Nanobody designs against a pentatricopeptide repeat-containing protein

Target, a pentatricopeptide repeat-containing protein from Pentapetalae: MREAMRIFKEIKDAVPNHVTYTTLIYGYCRLNDLESALSLRDSMADKGLYPTVVTYNSILRKLCEGGRIRDANKLLIELGERNIEPDNVTCNTLINAYCKIVDMASALKVKDKMIGAGLKLDQFIQGIDSWVLQGTRYEMR

Starting nanobody, numbered sequentially along the chain: QVQLQESGGGLVQAGGSLRLSCAASGSISSRNSMGWYRQAPGKQREFVAISNLAGTKYAGSVKGRFTISRDNAKNTVYLQMNSLEPEDTAVYYCNVSRYFIDYWGQGTQVTVSA

Structure prediction before any mutation:
Amino acid sequence: MREAMRIFKEIKDAVPNHVTYTTLIYGYCRLNDLESALSLRDSMADKGLYPTVVTYNSILRKLCEGGRIRDANKLLIELGERNIEPDNVTCNTLINAYCKIVDMASALKVKDKMIGAGLKLDQFIQGIDSWVLQGTRYEMR
Amino acid sequence: QVQLQESGGGLVQAGGSLRLSCAASGSISSRNSMGWYRQAPGKQREFVAISNLAGTKYAGSVKGRFTISRDNAKNTVYLQMNSLEPEDTAVYYCNVSRYFIDYWGQGTQVTVSA
């Protein structure tokens, strides 16, 4: 990935397109280099190019894996301001992040927003109400 | 950006009715939730009603007396409030939820006298 960024900088006359930025952002996310991915996202916006929901989901997943839920929420605000609709992956990523830190109230709020927006739930998400009602310590055996 | 304008509040005697309206400006679709919250003096803001693709939902204290409806062509949500009681006295706030972003109106005062 560092080599790809070097090549990008060396293409002085080329105008990077949406595919170029998206590929590099995905690559940096795969390498756990979230700061480079965010820097490229900012550069993309400066060029009037915006990530797709798939690219946002990649960054979101890495933010959530790192416990950076506050930053994840800021990313979701940006997604909404640009009228990019979240999908099931967006919502599942958030729900999983909240469940991992045992913030079940926030997980249920995301589930309610999925339902209110007409998104279909997978079997794991359909079951989180049962886990909350039964208590995680006792019911997870 | 979404801006919300409530109207229809006022003073009414117990047992009376009011109809609140909230017009939203900006890009709103049927996938976005529209709803009503209220805040009585010295109390926390509380949920009243919501309308979205899953249907409608009401707080228990207003179920059967209040009816939410919406006109998606006008980006407007309504709250028909019947059989009003003094306990319904509050500032009523319109809410629009665009996924993870909530927009709020300035509020409209509803006062129910005994």
């Amino acid at each position: 990935m560092r080599e790809a960024m070097r090549i990008f900088k060396e293409i002085k006359d080329a105008v990077p397109n949406h595919v170029t930025y998206t590929t590099l952002i995905y690559g940096y996310c795969r390498l756990n280099d979230l700061e480079s991915a965010l820097s490229l996202r900012d550069s993309m916006a400066d060029k009037g190019l915006y990530p797709t929901v798939v690219t946002y989901n990649s960054i979101l997943r890495k933010l959530c894996e790192g416990g950076r839920i506050r930053d994840a929420n800021k990313l979701l605000i940006e997604l909404g301001e640009r009228n990019i609709e979240p999908d099931n992956v967006t919502c599942n990523t958030l729900i999983n992040a909240y469940c991992k830190i045992v913030d079940m109230a926030s997980a249920l709020k995301v589930k309610d927003k999925m339902i209110g927006a007409g998104l279909k739930l997978d079997q794991f998400i359909q079951g989180i109400d049962s886990w909350v009602l039964q208590g995680t310590r006792y019911e997870m055996r | 950006q979404v801006q919300l304008q409530e109207s229809g509040g006022g003073l009414v005697q117990a047992g009376g009715s009011l109809r609140l309206s909230c017009a939203a400006s900006g890009s709103i679709s049927s996938r976005n939730s529209m709803g009503w919250y209220r805040q009585a003096p010295g109390k926390q803001r509380e949920f009243v009603a919501i309308s979205n693709l899953a249907g409608t939902k009401y707080a228990g204290s207003v179920k059967g007396r209040f009816t939410i409806s919406r006109d998606n062509a006008k980006n407007t949500v309504y709250l028909q409030m019947n059989s009003l009681e003094p306990e319904d006295t509050a500032v009523y706030y319109c809410n629009v939820s665009r996924y993870f972003i909530d927009y709020w109106g300035q509020g409209t005062q509803v006062t129910v006298s005994a």

All structures and outcomes below are computed predictions that no measurement has verified.

Design 1. With Arg98Tyr+Tyr99Asp applied to the starting nanobody, predicted binding fell sharply. In CDR3, Arg98 had hydrogen-bonded to target Asn83 and the Gly80 backbone, while Tyr99 lay against target Glu85 and Pro86. The variant could not be placed reliably. Losing arginine's hydrogen bonds and putting an acid near Glu85 were both plausible causes.

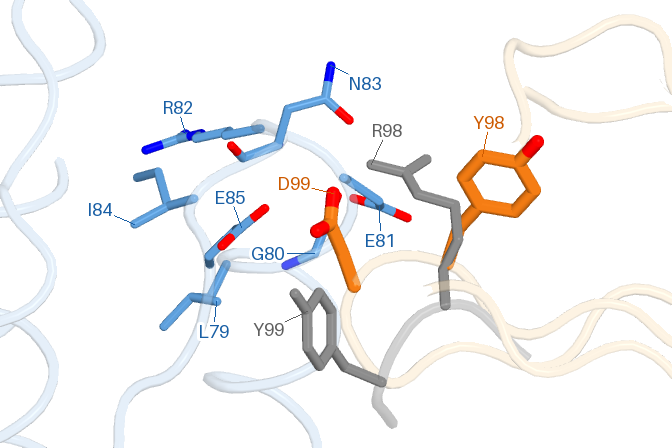
Arg98Tyr+Tyr99Asp overlaid on the earlier pose near target Gly80, Asn83 and Glu85, with old side chains gray, new ones orange and target residues blue. In every panel, a dashed line is a polar contact in that particular model; some don't hold up in repeat predictions, and the text doesn't count them.

Design 2. Basically, Ser97Ile+Tyr99Asn+Asp102Tyr pushed computed binding far downward. Target Lys113 had formed a hydrogen bond with binder Ser97 and a salt bridge with Asp102. Isoleucine's side chain cannot hydrogen-bond, tyrosine has no charge, and Asn99 offered no ring to Pro86. No dependable complex emerged to separate these possibilities.

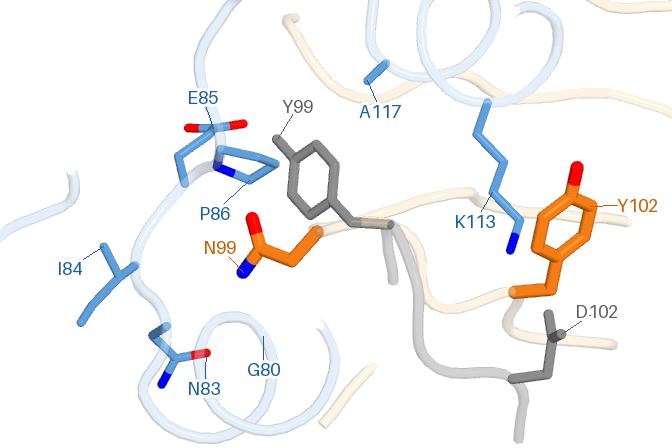
Tyr99Asn and Asp102Tyr with target Glu85, Pro86 and Lys113.

Design 3. The modelled grip of the Asn52Ser+Leu53Ile variant loosened. In CDR2, Asn52 had rested on target Gly116, while Leu53 made a backbone-to-backbone hydrogen bond with Gly116 and covered Ala117 and Gly118. The new pose was uncertain, but isoleucine branches close to the backbone and may have crowded that pairing. The starting nanobody remained the incumbent.

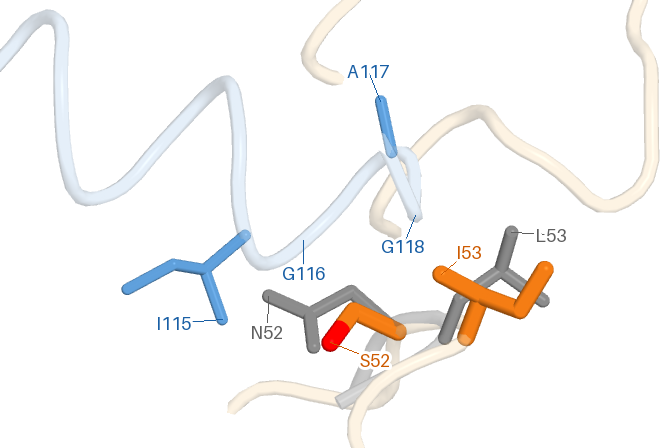
Asn52Ser+Leu53Ile beside target Ile115 through Gly118.

Design 4. With Leu53Asn+Arg98Asn+Phe100Gly applied, expected binding was greatly reduced, and the binding geometry was unresolved. Binder Phe100 had occupied a hydrophobic patch of target Leu76, Pro86, Cys91, Leu94 and Val110, which glycine has no side chain to fill. The other substitutions removed a greasy contact in CDR2 and shortened the reach toward target Asn83.

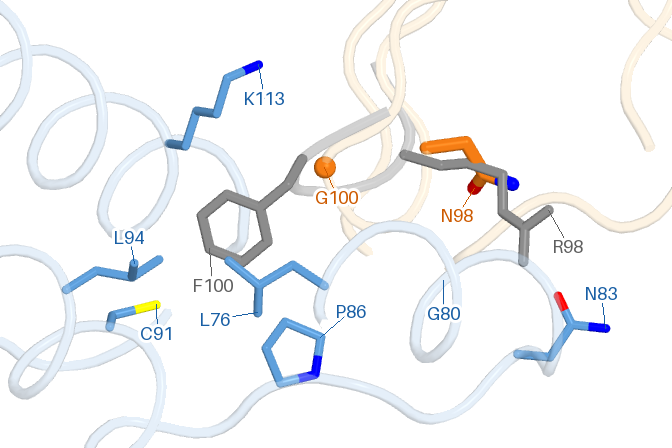
Arg98Asn and Phe100Gly overlaid on the earlier pose, with target Leu76, Asn83, Pro86 and Leu94.

Design 5. Basically, Arg98Lys+Tyr99Trp moved predicted binding upward, and this design became the incumbent. Lys98 kept the hydrogen bond to target Asn83 but not the one to Gly80. Where tyrosine had met only Glu85 and Pro86, Trp99 hydrogen-bonded to target Glu85, made a backbone hydrogen bond to Lys113, and contacted Pro86, Cys91, Lys113, Met114, Ala117 and Leu119. An indole combines a broad nonpolar face with a hydrogen-bond donor, which seemed to suit this site. Binder Ile101 also reached target Glu81. Together, the gains apparently outweighed losing Asp102's salt bridge and binder Arg31's hydrogen bond to target Ala117.

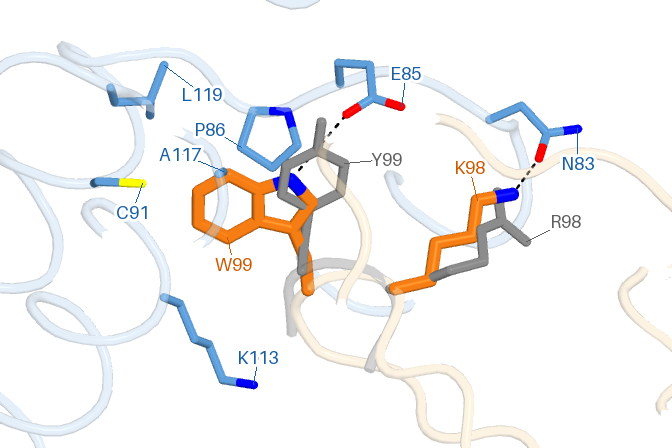
Arg98Lys+Tyr99Trp with target Asn83, Glu85, Pro86, Lys113 and Leu119.

Design 6. The computed grip of the Ser97Lys+Phe100Trp+Ile101Leu variant tightened, making it the new incumbent. Trp100 kept phenylalanine's contacts with target Leu76, Pro86 and Leu94 and extended to Lys113. Leu101 added target Ile77 to the Gly80 and Glu81 contacts, and binder Gln1 also met Glu81. Lys97 had no lasting partner, so fuller nonpolar coverage probably compensated for serine's lost hydrogen bond to Lys113.

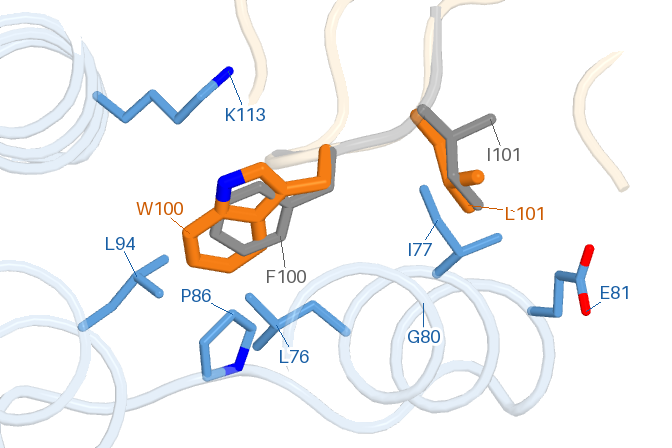
Phe100Trp and Ile101Leu with target Leu76, Ile77, Pro86, Leu94 and Lys113.

Design 7. With Ser27Arg+Asn52Asp+Lys98Ser applied, modelled binding dropped steeply and no trustworthy pose remained. In the incumbent, CDR1's Ser27 and CDR3's Lys98 both hydrogen-bonded to target Asn83. Changing them together may have disrupted that anchoring, while Asp52 put a charge beside Gly116, which has no side chain to balance it.

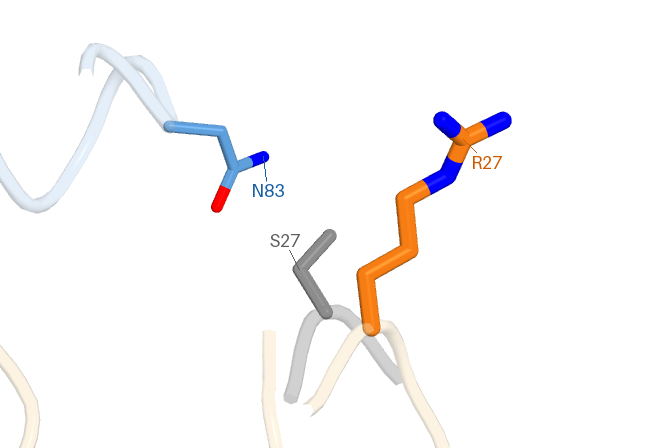
Ser27Arg overlaid on the earlier pose beside target Asn83.

Design 8. Basically, Ser27Val+Arg31Asp+Leu101Val drove expected binding far down, leaving the variant's placement in doubt. Valine's side chain could not reproduce Ser27's bond to target Asn83, and at 101 it was shorter than the leucine spanning Ile77, Gly80 and Glu81. Binder Arg31, hydrogen-bonded again to the Ala117 backbone in the incumbent, became an acid that target Glu85 might repel.

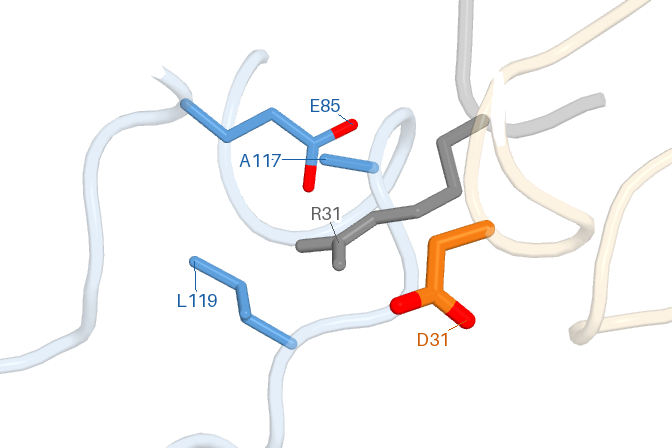
Arg31Asp with target Glu85, Ala117 and Leu119.

Design 9. The predicted grip of the Arg31Asn+Leu53Ser+Trp99Phe variant loosened greatly. Phenylalanine lacks the ring NH available to Trp99 for bonding target Glu85, and the smaller residues at 31 and 53 probably covered less of target Ala117. Without a credible pose, these explanations rested on the incumbent's contacts.

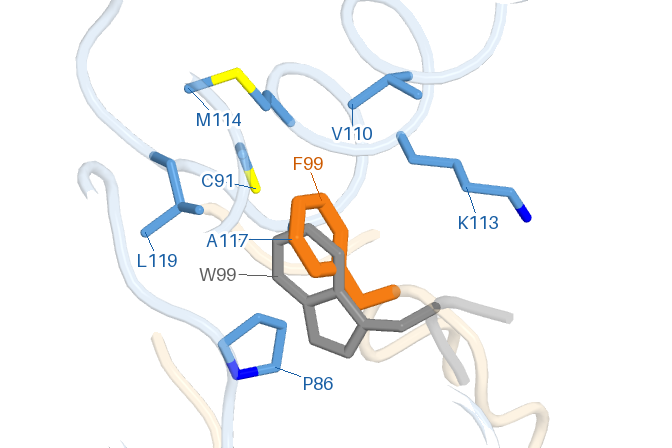
Trp99Phe with target Pro86, Cys91, Lys113, Ala117 and Leu119.

Design 10. With Trp99Tyr+Trp100Phe applied, computed binding was much weaker, and the nanobody could not be positioned with confidence. This restored the original aromatic pair while retaining Lys97, Lys98 and Leu101. The revised CDR3 therefore seemed to depend on one or both tryptophans, perhaps to fill the space between target Pro86 and Lys113.

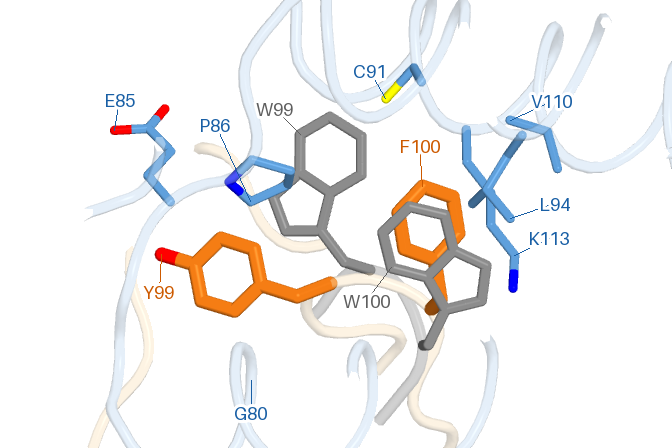
Trp99Tyr+Trp100Phe with target Glu85, Pro86, Leu94 and Lys113.

Design 11. Basically, Ser27Lys+Ser30Arg+Leu53Met pushed modelled binding upward, and the design replaced the incumbent. Met53 preserved leucine's backbone bond and its contacts with target Ala117 and Gly118, and also settled against Gly116. Its flexible, unbranched chain may have followed this surface better. Lys27 leaned on target Asn83 instead of hydrogen-bonding to it, position 30 still had no regular partner, and binder Gln1 lost Glu81. These contacts only partly explained the gain.

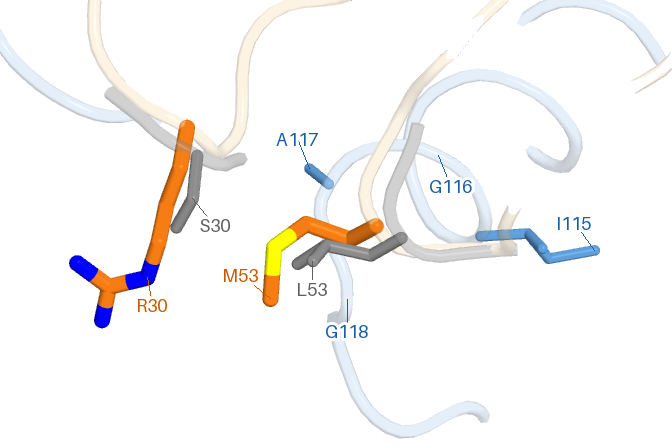
Leu53Met and Ser30Arg, with target Ile115 through Gly118.

Design 12. The expected grip of the Ser29Lys+Arg31Tyr+Ala54Arg variant slackened considerably. Binder position 29 still only grazed target Glu85. Tyr31 kept arginine's Ala117 contact, reached Gly116 and hydrogen-bonded to Glu85, while Arg54 traded alanine's contact with target Ile115 for a salt bridge and hydrogen bond to Asp112. However, binder Asn52 and Met53 both lost Gly116, including the backbone pairing. The bulkier residues may have displaced CDR2 at a cost the new bonds could not repay.

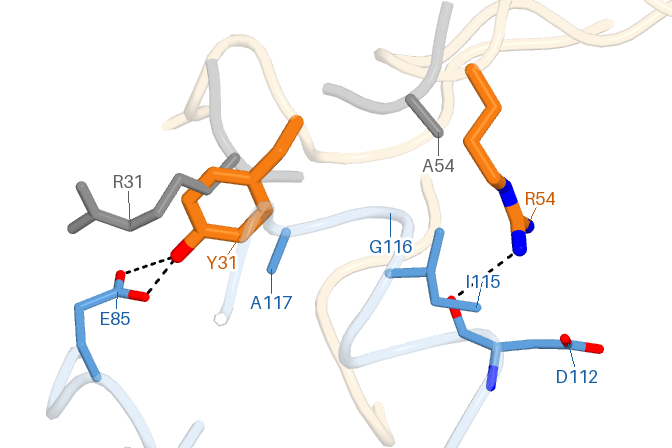
Arg31Tyr and Ala54Arg with target Glu85, Asp112, Ile115 and Gly116.

Design 13. With Asn52Ser+Ala54Ser+Lys98Arg applied, predicted binding was greatly reduced. The serines retained their predecessors' contacts with target Gly116 and Ile115, and Arg98 kept the Asn83 bond while regaining the one to the Gly80 backbone. The contacts did not explain the decline.

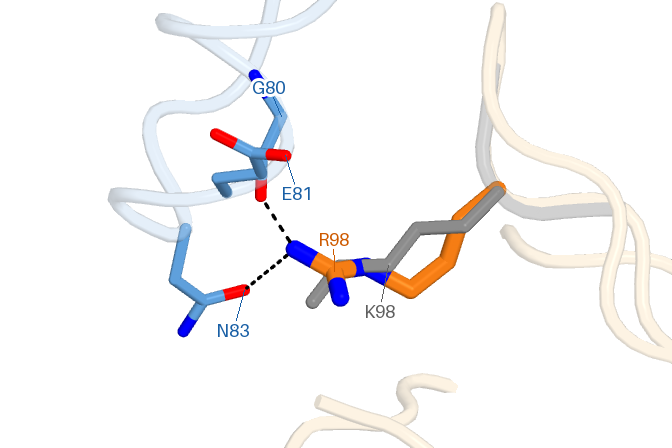
Lys98Arg with target Gly80, Glu81 and Asn83.

Design 14. Basically, Met53Pro+Lys98Tyr sent computed binding far downward. Proline, which has no backbone NH, lost the pairing with target Gly116 and touched only Ala117. Tyr98 hydrogen-bonded to target Glu85 instead of Asn83, while binder Trp99 lost its own Glu85 bond, possibly through competition, and gained Met114. Binder Lys27 and Arg31 also let go of Asn83 and Ala117, respectively.

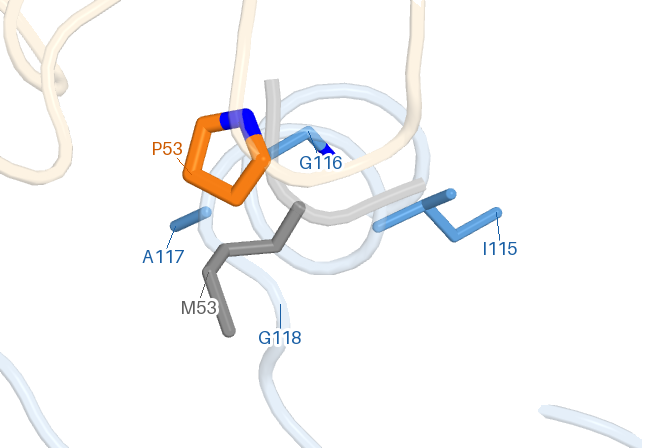
Met53Pro beside target Ile115 through Gly118.

Design 15. The modelled grip of the Ser29Asp+Met53Phe+Leu101Ile variant loosened markedly, with no reliable complex to inspect. Asp29 brought negative charge near target Glu85, and a rigid ring at 53 may have fitted Gly116 through Gly118 less well than methionine. Ile101 undid the change that had accompanied the added Ile77 contact in design 6.

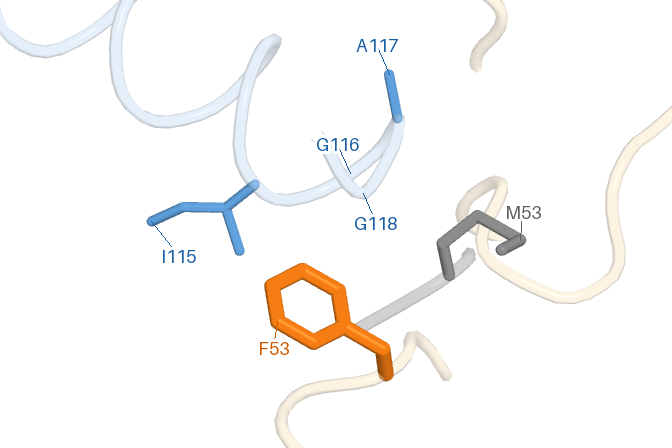
Met53Phe beside target Ile115 through Gly118.

Design 11 was the best overall, with a confidently modelled interface and far better predicted binding than the start. It carried Ser27Lys+Ser30Arg+Leu53Met+Ser97Lys+Arg98Lys+Tyr99Trp+Phe100Trp+Ile101Leu.

Final nanobody: QVQLQESGGGLVQAGGSLRLSCAASGKISRRNSMGWYRQAPGKQREFVAISNMAGTKYAGSVKGRFTISRDNAKNTVYLQMNSLEPEDTAVYYCNVKKWWLDYWGQGTQVTVSA

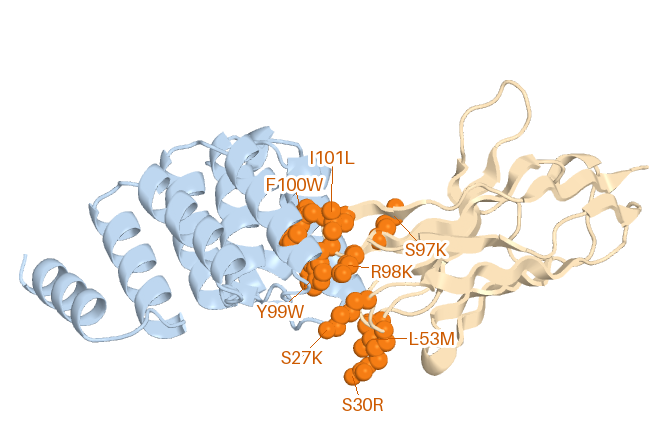
The final complex, with the target pale blue, the binder pale orange and side chains that differ from the start as orange spheres.

No substitution was tested alone, so individual preferences remained inferences. The predictions favored a large hydrophobic center in CDR3: tryptophan at 99 to bond target Glu85 and reach Cys91, Ala117 and Leu119, tryptophan at 100 over Leu76, Pro86 and Leu94, and leucine at 101 against Ile77, Gly80 and Glu81. Beside it, they favored lysine at 98 as a hydrogen-bond donor to target Asn83. In CDR2, they favored a flexible nonpolar methionine at 53 with its backbone paired to target Gly116, flanked by Asn52 and a small Ala54 against Ile115.

They disfavored designs with smaller residues at binder positions 99 to 101, acids near target Glu85, or proline at 53. Extra polar bonds were no assurance of better predicted binding, particularly when the Gly116 pairing was lost.